Scientist: How does a nanobody grip a site where greasy and aromatic side chains mingle with histidines and exposed backbone, whose polar groups need partners if buried?

Colleague: That is the problem posed by the ChrR cupin-like domain-containing protein from Modestobacter sp. DSM 44400. All structures and effects of sequence changes here are inferred from predictions, not measured.

Scientist: The target sequence is MDPDERIPYRGEQPYGVSDDLVVLGALDIDASDERLWVSQARDVTFRPLLLSVSQGYFVNILRVRRSGILSRHRHAGPVHALTLRGRWHYLEHDWWAEEGGYSFEPPGDIHTLEVPDGVEEMTTLFHVTGAYI

The starting nanobody, numbered sequentially rather than by an antibody scheme, is QVQLVESGGGLVQPGGSLRLSCAASGFTFDDSNFYWVRQAPGKGPEWLSHMDIERGDTKYTDSVKGRFTISRDNAKNTLYLQMNSLKPDDTAVYYCVAFILDEIMAFYWGQGTQVTVSS

The predicted pose of the binder on its target:
């Protein structure tokens, strides 16, 4: 490869382009500093990665250290989830979110999220869009 | 409908003080956890402080501990952030964020209020 052919774009950027955000090692939850985790409820913490007020979405890593029903909710926008540890499911569906799995939820239905007995920790990255209705 | 309205931001000199307010409506204020979050241009959100209703305590990040104080007035449905000894690095948009205990995947936030610390 000719190094001179690997030339970045040198023109003017479009007006109003926001800066990138890079969070190295975000998925290595065992190495994370506990100060990065924010309390949400008893035995429930989250690590915020992104909050976009103007675009109405957020990305958090949720960490749950208890079993049971955690929420019943309806999302106005799509939800992407990457399960990093443990497992969880919605009572309304037959599928399970398993460690290493990706799940996509189109907007609409009311879901009842459960972490089953026997799961000591459930950790999932959630990308929630169209939120706050 | 849930509403959070921040106010009290502005331009202040280094070493100065501001008190931010967050007026809340559309949900049970007394049963909610609250957070102050700031976001400077080109940076990720910094979750500065929160009040944990179940544990009855407050927590702060190291960058603001001792300078900022979170408080609430349940009679007025209002959350406050007292900011003292302000520094240029405190320049950001400040958001009030609420989490209702029964909705673990739903945060609510306001429009934000701009704080600028400059000579």
């Amino acid at each position: 490869m000719d190094p001179d052919e690997r030339i970045p774009y040198r023109g003017e950027q479009p007006y109003g382009v926001s800066d990138d955000l890079v969070v190295l090692g975000a998925l290595d939850i065992d190495a994370s500093d506990e100060r990065l985790w924010v309390s949400q409820a008893r035995d429930v913490t989250f690590r915020p990665l992104l909050l976009s007020v103007s675009q109405g979405y957020f990305v958090n890593i949720l960490r749950v250290r208890r079993s049971g029903i955690l929420s019943r909710h309806r999302h106005a926008g799509p939800v992407h989830a990457l399960t990093l540890r443990g497992r969880w499911h919605y009572l309304e569906h037959d599928w399970w979110a398993e460690e290493g799995g990706y799940s996509f939820e189109p907007p609409g239905d009311i879901h009842t999220l459960e972490v089953p007995d026997g799961v000591e920790e459930m950790t999932t990255l959630f990308h929630v869009t169209g939120a706050y209705i | 409908q849930v509403q959070l309205v921040e106010s009290g931001g502005g331009l202040v000199q280094p070493g100065g003080s501001l008190r931010l307010s967050c007026a809340a409506s559309g949900f049970t204020f007394d049963d909610s956890n609250f957070y102050w979050v700031r976001q400077a241009p080109g940076k990720g959100p910094e979750w500065l402080s929160h009040m944990d209703i179940e544990r009855g305590d407050t927590k702060y990040t190291d960058s603001v501990k001792g300078r900022f104080t979170i408080s609430r007035d349940n009679a007025k449905n209002t959350l406050y952030l007292q900011m003292n000894s302000l520094k240029p690095d405190d320049t950001a948009v400040y958001y009030c964020v609420a989490f209702i205990l029964d909705e673990i995947m739903a945060f609510y936030w306001g429009q934000g209020t701009q704080v600028t610390v400059s000579s």

Each design puts swaps into the parent, the best binder so far. What is the predicted binding consequence of Arg55Ser with Phe107His?

Colleague: None. Position 55 makes no lasting contact either way. In CDR3, His107 keeps target Phe58 and gives up Phe46 but hydrogen-bonds to Asn60, perhaps an even trade. The parent stays.

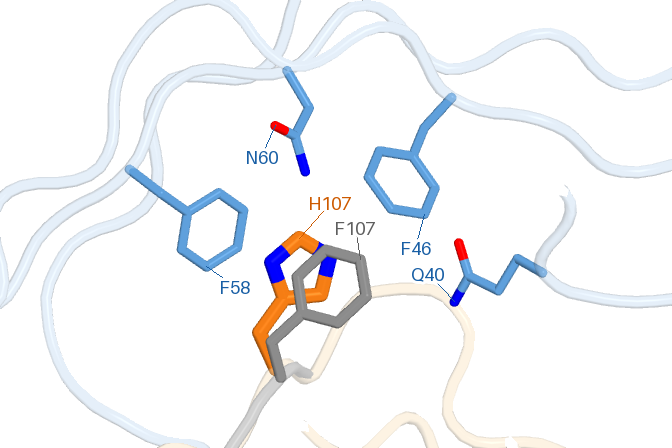
Phe107His near target Phe46, Phe58 and Asn60, with the old side chain gray, the new orange and the target blue. In every panel, a dashed line is a polar contact in that particular model; some don't hold up in repeat predictions, and the text doesn't count them.

Scientist: Is Met105Phe with Ala106Gly predicted to retain less affinity than the parent?

Colleague: No, it holds more, and becomes the parent. Phe105 keeps methionine's contacts with target His73, His75 and Phe126 and adds Val128. A flat ring plausibly fills this aromatic pocket better, though Gly106, itself making no contact, may help the loop settle.

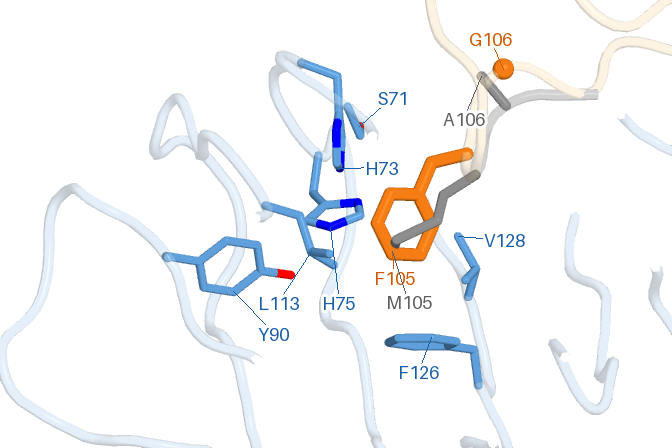
Met105Phe and Ala106Gly with target His73, His75, Phe126 and Val128.

Scientist: Is Phe34Met with Glu103Asn likely to harm binding?

Colleague: No, it is likely beneficial, and both swaps carry forward. Glu103 only grazes target Gln40, whereas the shorter, neutral Asn103 rests against His73. Position 34 makes no contact, but an effect from within the nanobody remains possible.

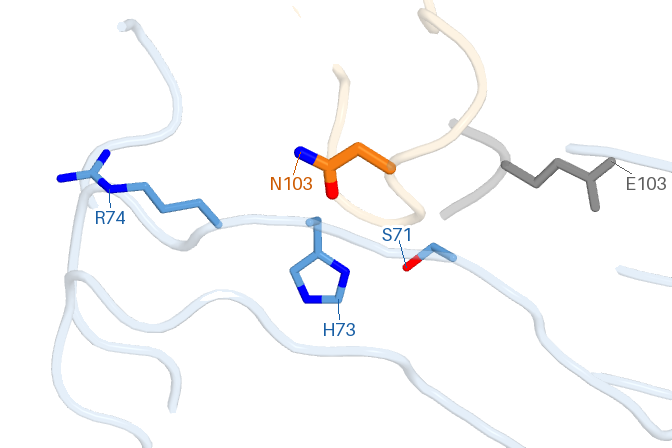
Glu103Asn near target Ser71 and His73, with the old binder overlaid on the new pose.

Scientist: What is the predicted consequence of Asn103Glu, Ile104Leu and Phe105Met?

Colleague: A steep decline. Glu103 loses target His73. Leu104 meets Arg74, abandoning Leu62, Leu70, Ser71 and a backbone hydrogen bond to Gln40. Met105 leaves the pocket for Ser71. The whole CDR3 tip appears displaced.

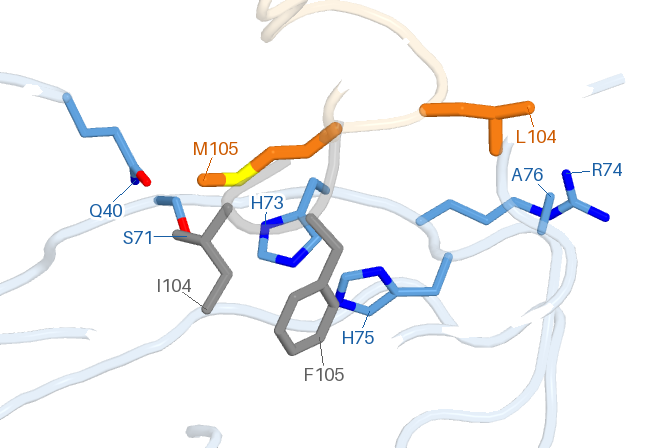
Phe105Met and Ile104Leu near target Ser71, His73 and Arg74, with the old binder overlaid on the new pose.

Scientist: Does Ile104Thr with Phe105Lys and Phe107Leu retain less predicted affinity?

Colleague: Yes, far less. Thr104 merely brushes target His73, Lys105 keeps only His75, and Leu107 only Phe46. Lost hydrophobic packing and the cost of burying lysine's charge could both contribute.

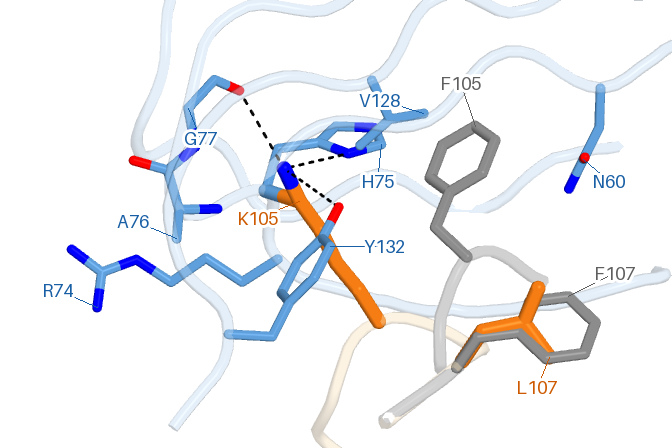
Phe105Lys and Phe107Leu near target His75, Val128 and Tyr132.

Scientist: Is Glu54Ile with Phe105Leu likely to be harmful?

Colleague: Yes, likely harmful. Leu105 still reaches target His75, Phe126 and Val128 but loses His73 and Val79, suggesting that greasiness alone cannot replace the ring. In CDR2, Ile54 also loses glutamate's faint contact with target Ala41 and Arg42.

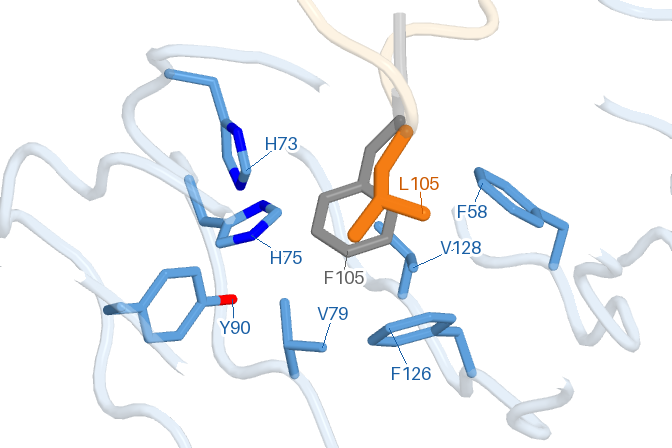
Phe105Leu amid target His73, His75, Val79 and Phe126.

Scientist: How would you sum up the prediction for Tyr35Gln with Glu54Phe?

Colleague: A large decline. In CDR1, Gln35 preserves contact with target Val38 and the hydrogen bond to Ser39's backbone but loses Phe46. Phe54 gains packing against target Ala41 and Arg42, yet binder Trp109 slips off Tyr57 and Phe58. Keeping tyrosine's hydrogen bond may not suffice without its ring.

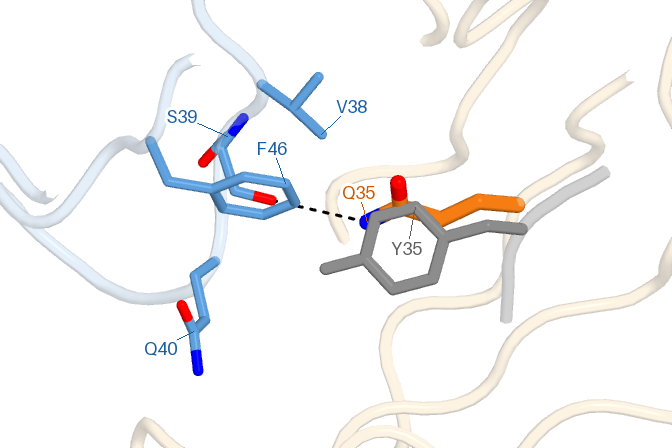
Tyr35Gln beside target Val38, Ser39 and Phe46.

Scientist: Is the design with Asp57Glu, Phe99Val and Leu101Ile expected to retain less affinity?

Colleague: No, about the same, so the parent stays. Val99 touches target Gln40 as phenylalanine does, suggesting that a ring is unnecessary there. Ile101 only skims Gln40 and Ala41, and Glu57 stays clear of the target.

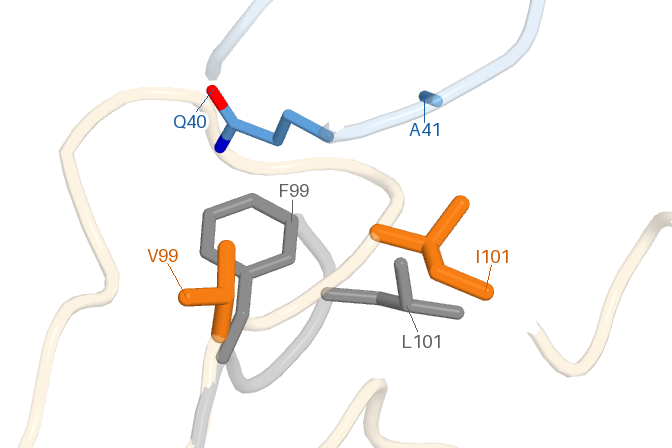
Phe99Val and Leu101Ile beside target Gln40 and Ala41.

Scientist: Is Glu54Trp with Asn103Thr likely to hurt binding?

Colleague: Yes, it likely does. Trp54 lies against target Ala41 and Arg42, and Thr103 keeps His73, but binder Trp47 loses Val38 and Trp109 loses Tyr57. Bulk at 54 may shift the nanobody, although the contacts don't settle the cause.

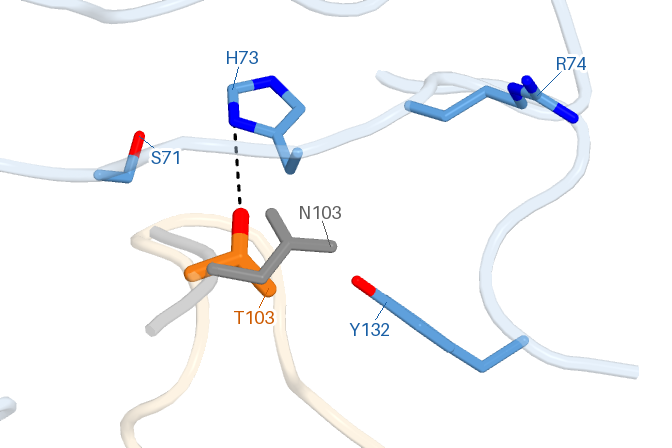
Asn103Thr near target Ser71, His73 and Arg74.

Scientist: What is predicted for Phe99Val, Ile100Asp and Tyr108His?

Colleague: Improvement. This becomes the parent. Val99 keeps target Gln40, and Asp100's backbone now hydrogen-bonds to it, while Ile104's backbone switches from Gln40 to Leu70's backbone. His108 nestles against target Tyr132 and bonds to it through its own backbone, where tyrosine made only glancing contact. Binder Asn103 also bonds to Ser71. The swaps may jointly seat CDR3 better.

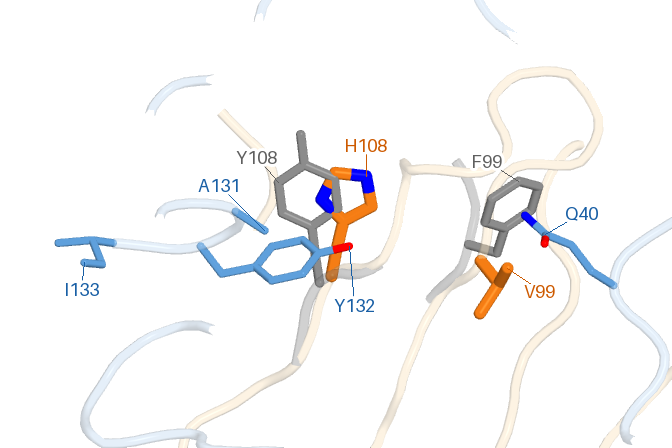
Tyr108His and Phe99Val with target Gln40 and Tyr132.

Scientist: Does Asp100Asn with Phe107Leu retain less affinity in the model?

Colleague: Yes, it retains less. Asn100 loses the backbone bond to target Gln40. Leu107 keeps Phe58 but loses Phe46 and its backbone bond to Tyr132. Leucine may be too small to bridge those target rings.

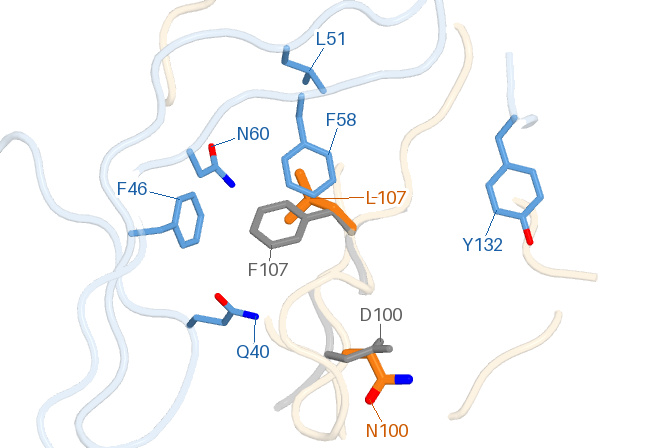
Phe107Leu and Asp100Asn with target Gln40, Phe46, Phe58 and Tyr132.

Scientist: Are Tyr35Arg, Leu101Ile and Gly106Ile together likely to be harmful?

Colleague: Yes, likely very harmful. Arg35 still bonds to target Ser39's backbone but loses Val38, and its charge probably suits that greasy spot poorly. Ile101 loosens from Ala41. Ile106 gains Tyr132, but the CDR3 bonds to Ser71 and Leu70 disappear.

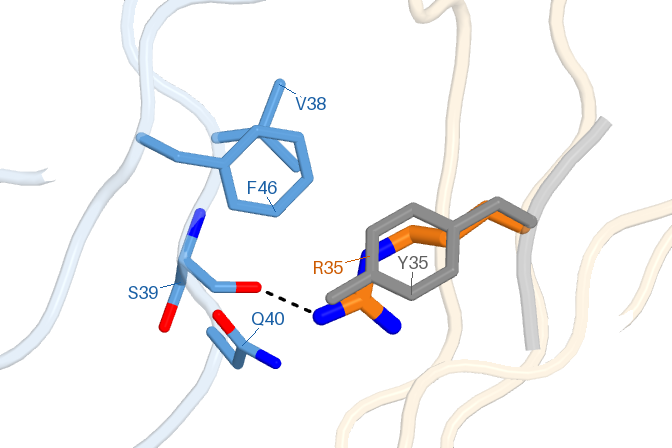
Tyr35Arg beside target Val38, Ser39 and Phe46.

Scientist: What binding consequence is predicted for Tyr35His with Phe105Tyr?

Colleague: A sharp decline. The shorter His35 scarcely reaches target Val38 and Ser39. Tyr105 stays in the pocket and hydrogen-bonds to target Tyr90 but loses Ser71 and Leu113, while CDR3's bonds to Ser71 and Leu70 break. Either swap could be responsible.

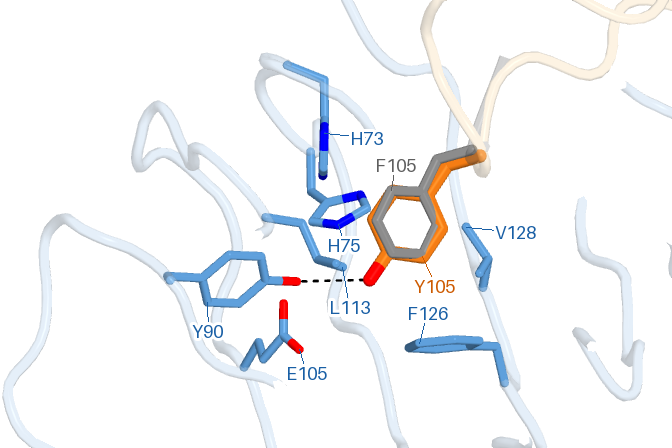
Phe105Tyr amid target His73, His75, Tyr90 and Phe126.

Scientist: Is Val99Asn with Asn103Ser and Gly106Met predicted to retain less affinity?

Colleague: Yes, less. Asn99 adds a hydrogen bond to target Gln40 and Met106 reaches His73, but Ser103 loses asparagine's bonds to Gln40 and Ser71. Binder Asp100 and Ile104 also lose their parent's backbone bonds, and new ones apparently fail to compensate.

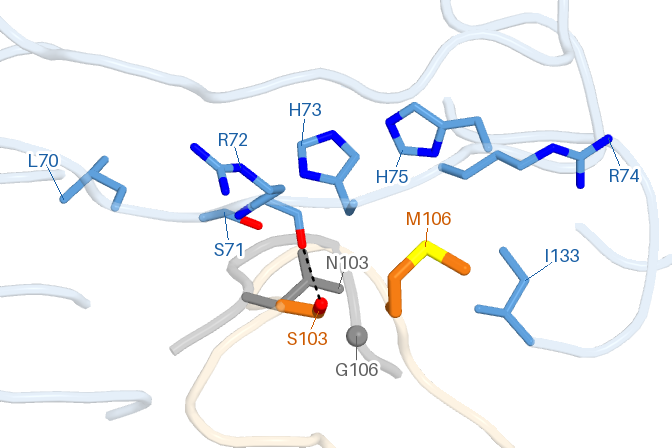
Asn103Ser and Gly106Met near target Ser71, Arg72 and His73.

Scientist: Is Gly106Asn with His108Val likely to harm binding?

Colleague: Yes, likely harmful. Neither new residue holds the target, so His108's packing and backbone bond with target Tyr132 vanish. Binder Asp100 loses Gln40 and Asn103 its bond to Ser71, suggesting that the change spreads along the loop.

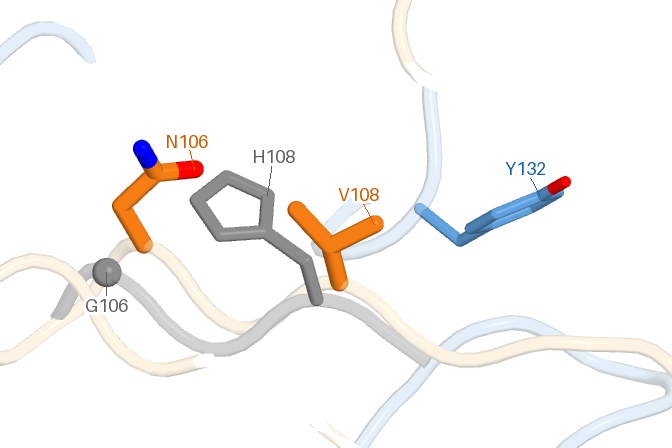
His108Val and Gly106Asn beside target Tyr132.

Scientist: What is the predicted effect of Val99Asn with Phe107Tyr?

Colleague: A large decline. Both new side chains hydrogen-bond to target Gln40, and Tyr107 keeps Phe46 and Phe58. However, its backbone bond to Tyr132 goes, as do those of binder Asp100 to Gln40 and Ile104 to Leu70. The new polar groups may compete with the existing network.

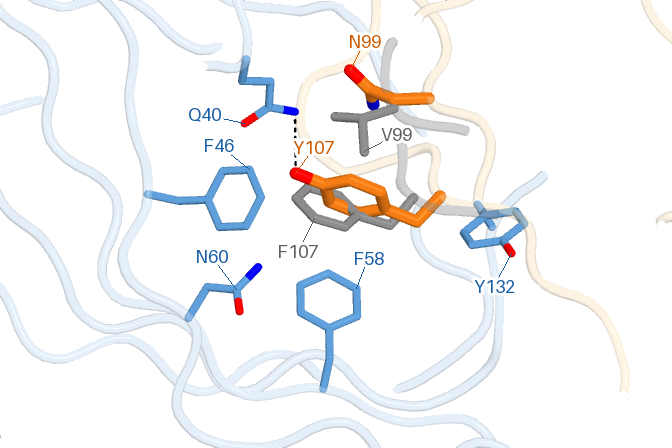
Phe107Tyr and Val99Asn with target Gln40, Phe46, Phe58 and Tyr132.

Scientist: Which design is best overall?

Colleague: The one carrying Phe34Met, Phe99Val, Ile100Asp, Glu103Asn, Met105Phe, Ala106Gly and Tyr108His. It is predicted to bind far better than the start, with a confidently modelled interface: QVQLVESGGGLVQPGGSLRLSCAASGFTFDDSNMYWVRQAPGKGPEWLSHMDIERGDTKYTDSVKGRFTISRDNAKNTLYLQMNSLKPDDTAVYYCVAVDLDNIFGFHWGQGTQVTVSS

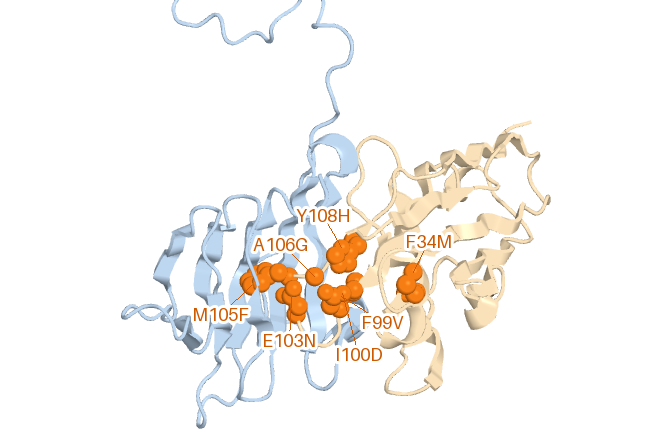
The final complex, target pale blue and binder pale orange, with side chains that differ from the start as orange spheres.

Scientist: So what does this target want from a binder?

Colleague: The predictions favor hydrophobic anchors braced by hydrogen bonds. Binder Phe105 fills the pocket around target His73, His75 and Phe126, Ile104 meets Leu62 and Leu70, and Phe107 spans Phe46 and Phe58. Tyr35 supplies both a ring for target Val38 and a bond to Ser39. Binder Pro45, Trp47, Tyr95 and Trp109, never swapped, cover further greasy surface, and Asp62 forms a salt bridge with target Arg35.

Around these, the predictions favor Asp100, Asn103 and His108, with bonds to target Gln40, Ser71 and Tyr132, plus glycine at 106 and a nonpolar residue at 99. They disfavor replacing Tyr35 or Phe105, leucine or tyrosine at 107, hydrophobic replacements for Glu54, and extra hydrogen bonds that displace CDR3's existing ones. Since every design combines swaps, each single-position preference remains an inference.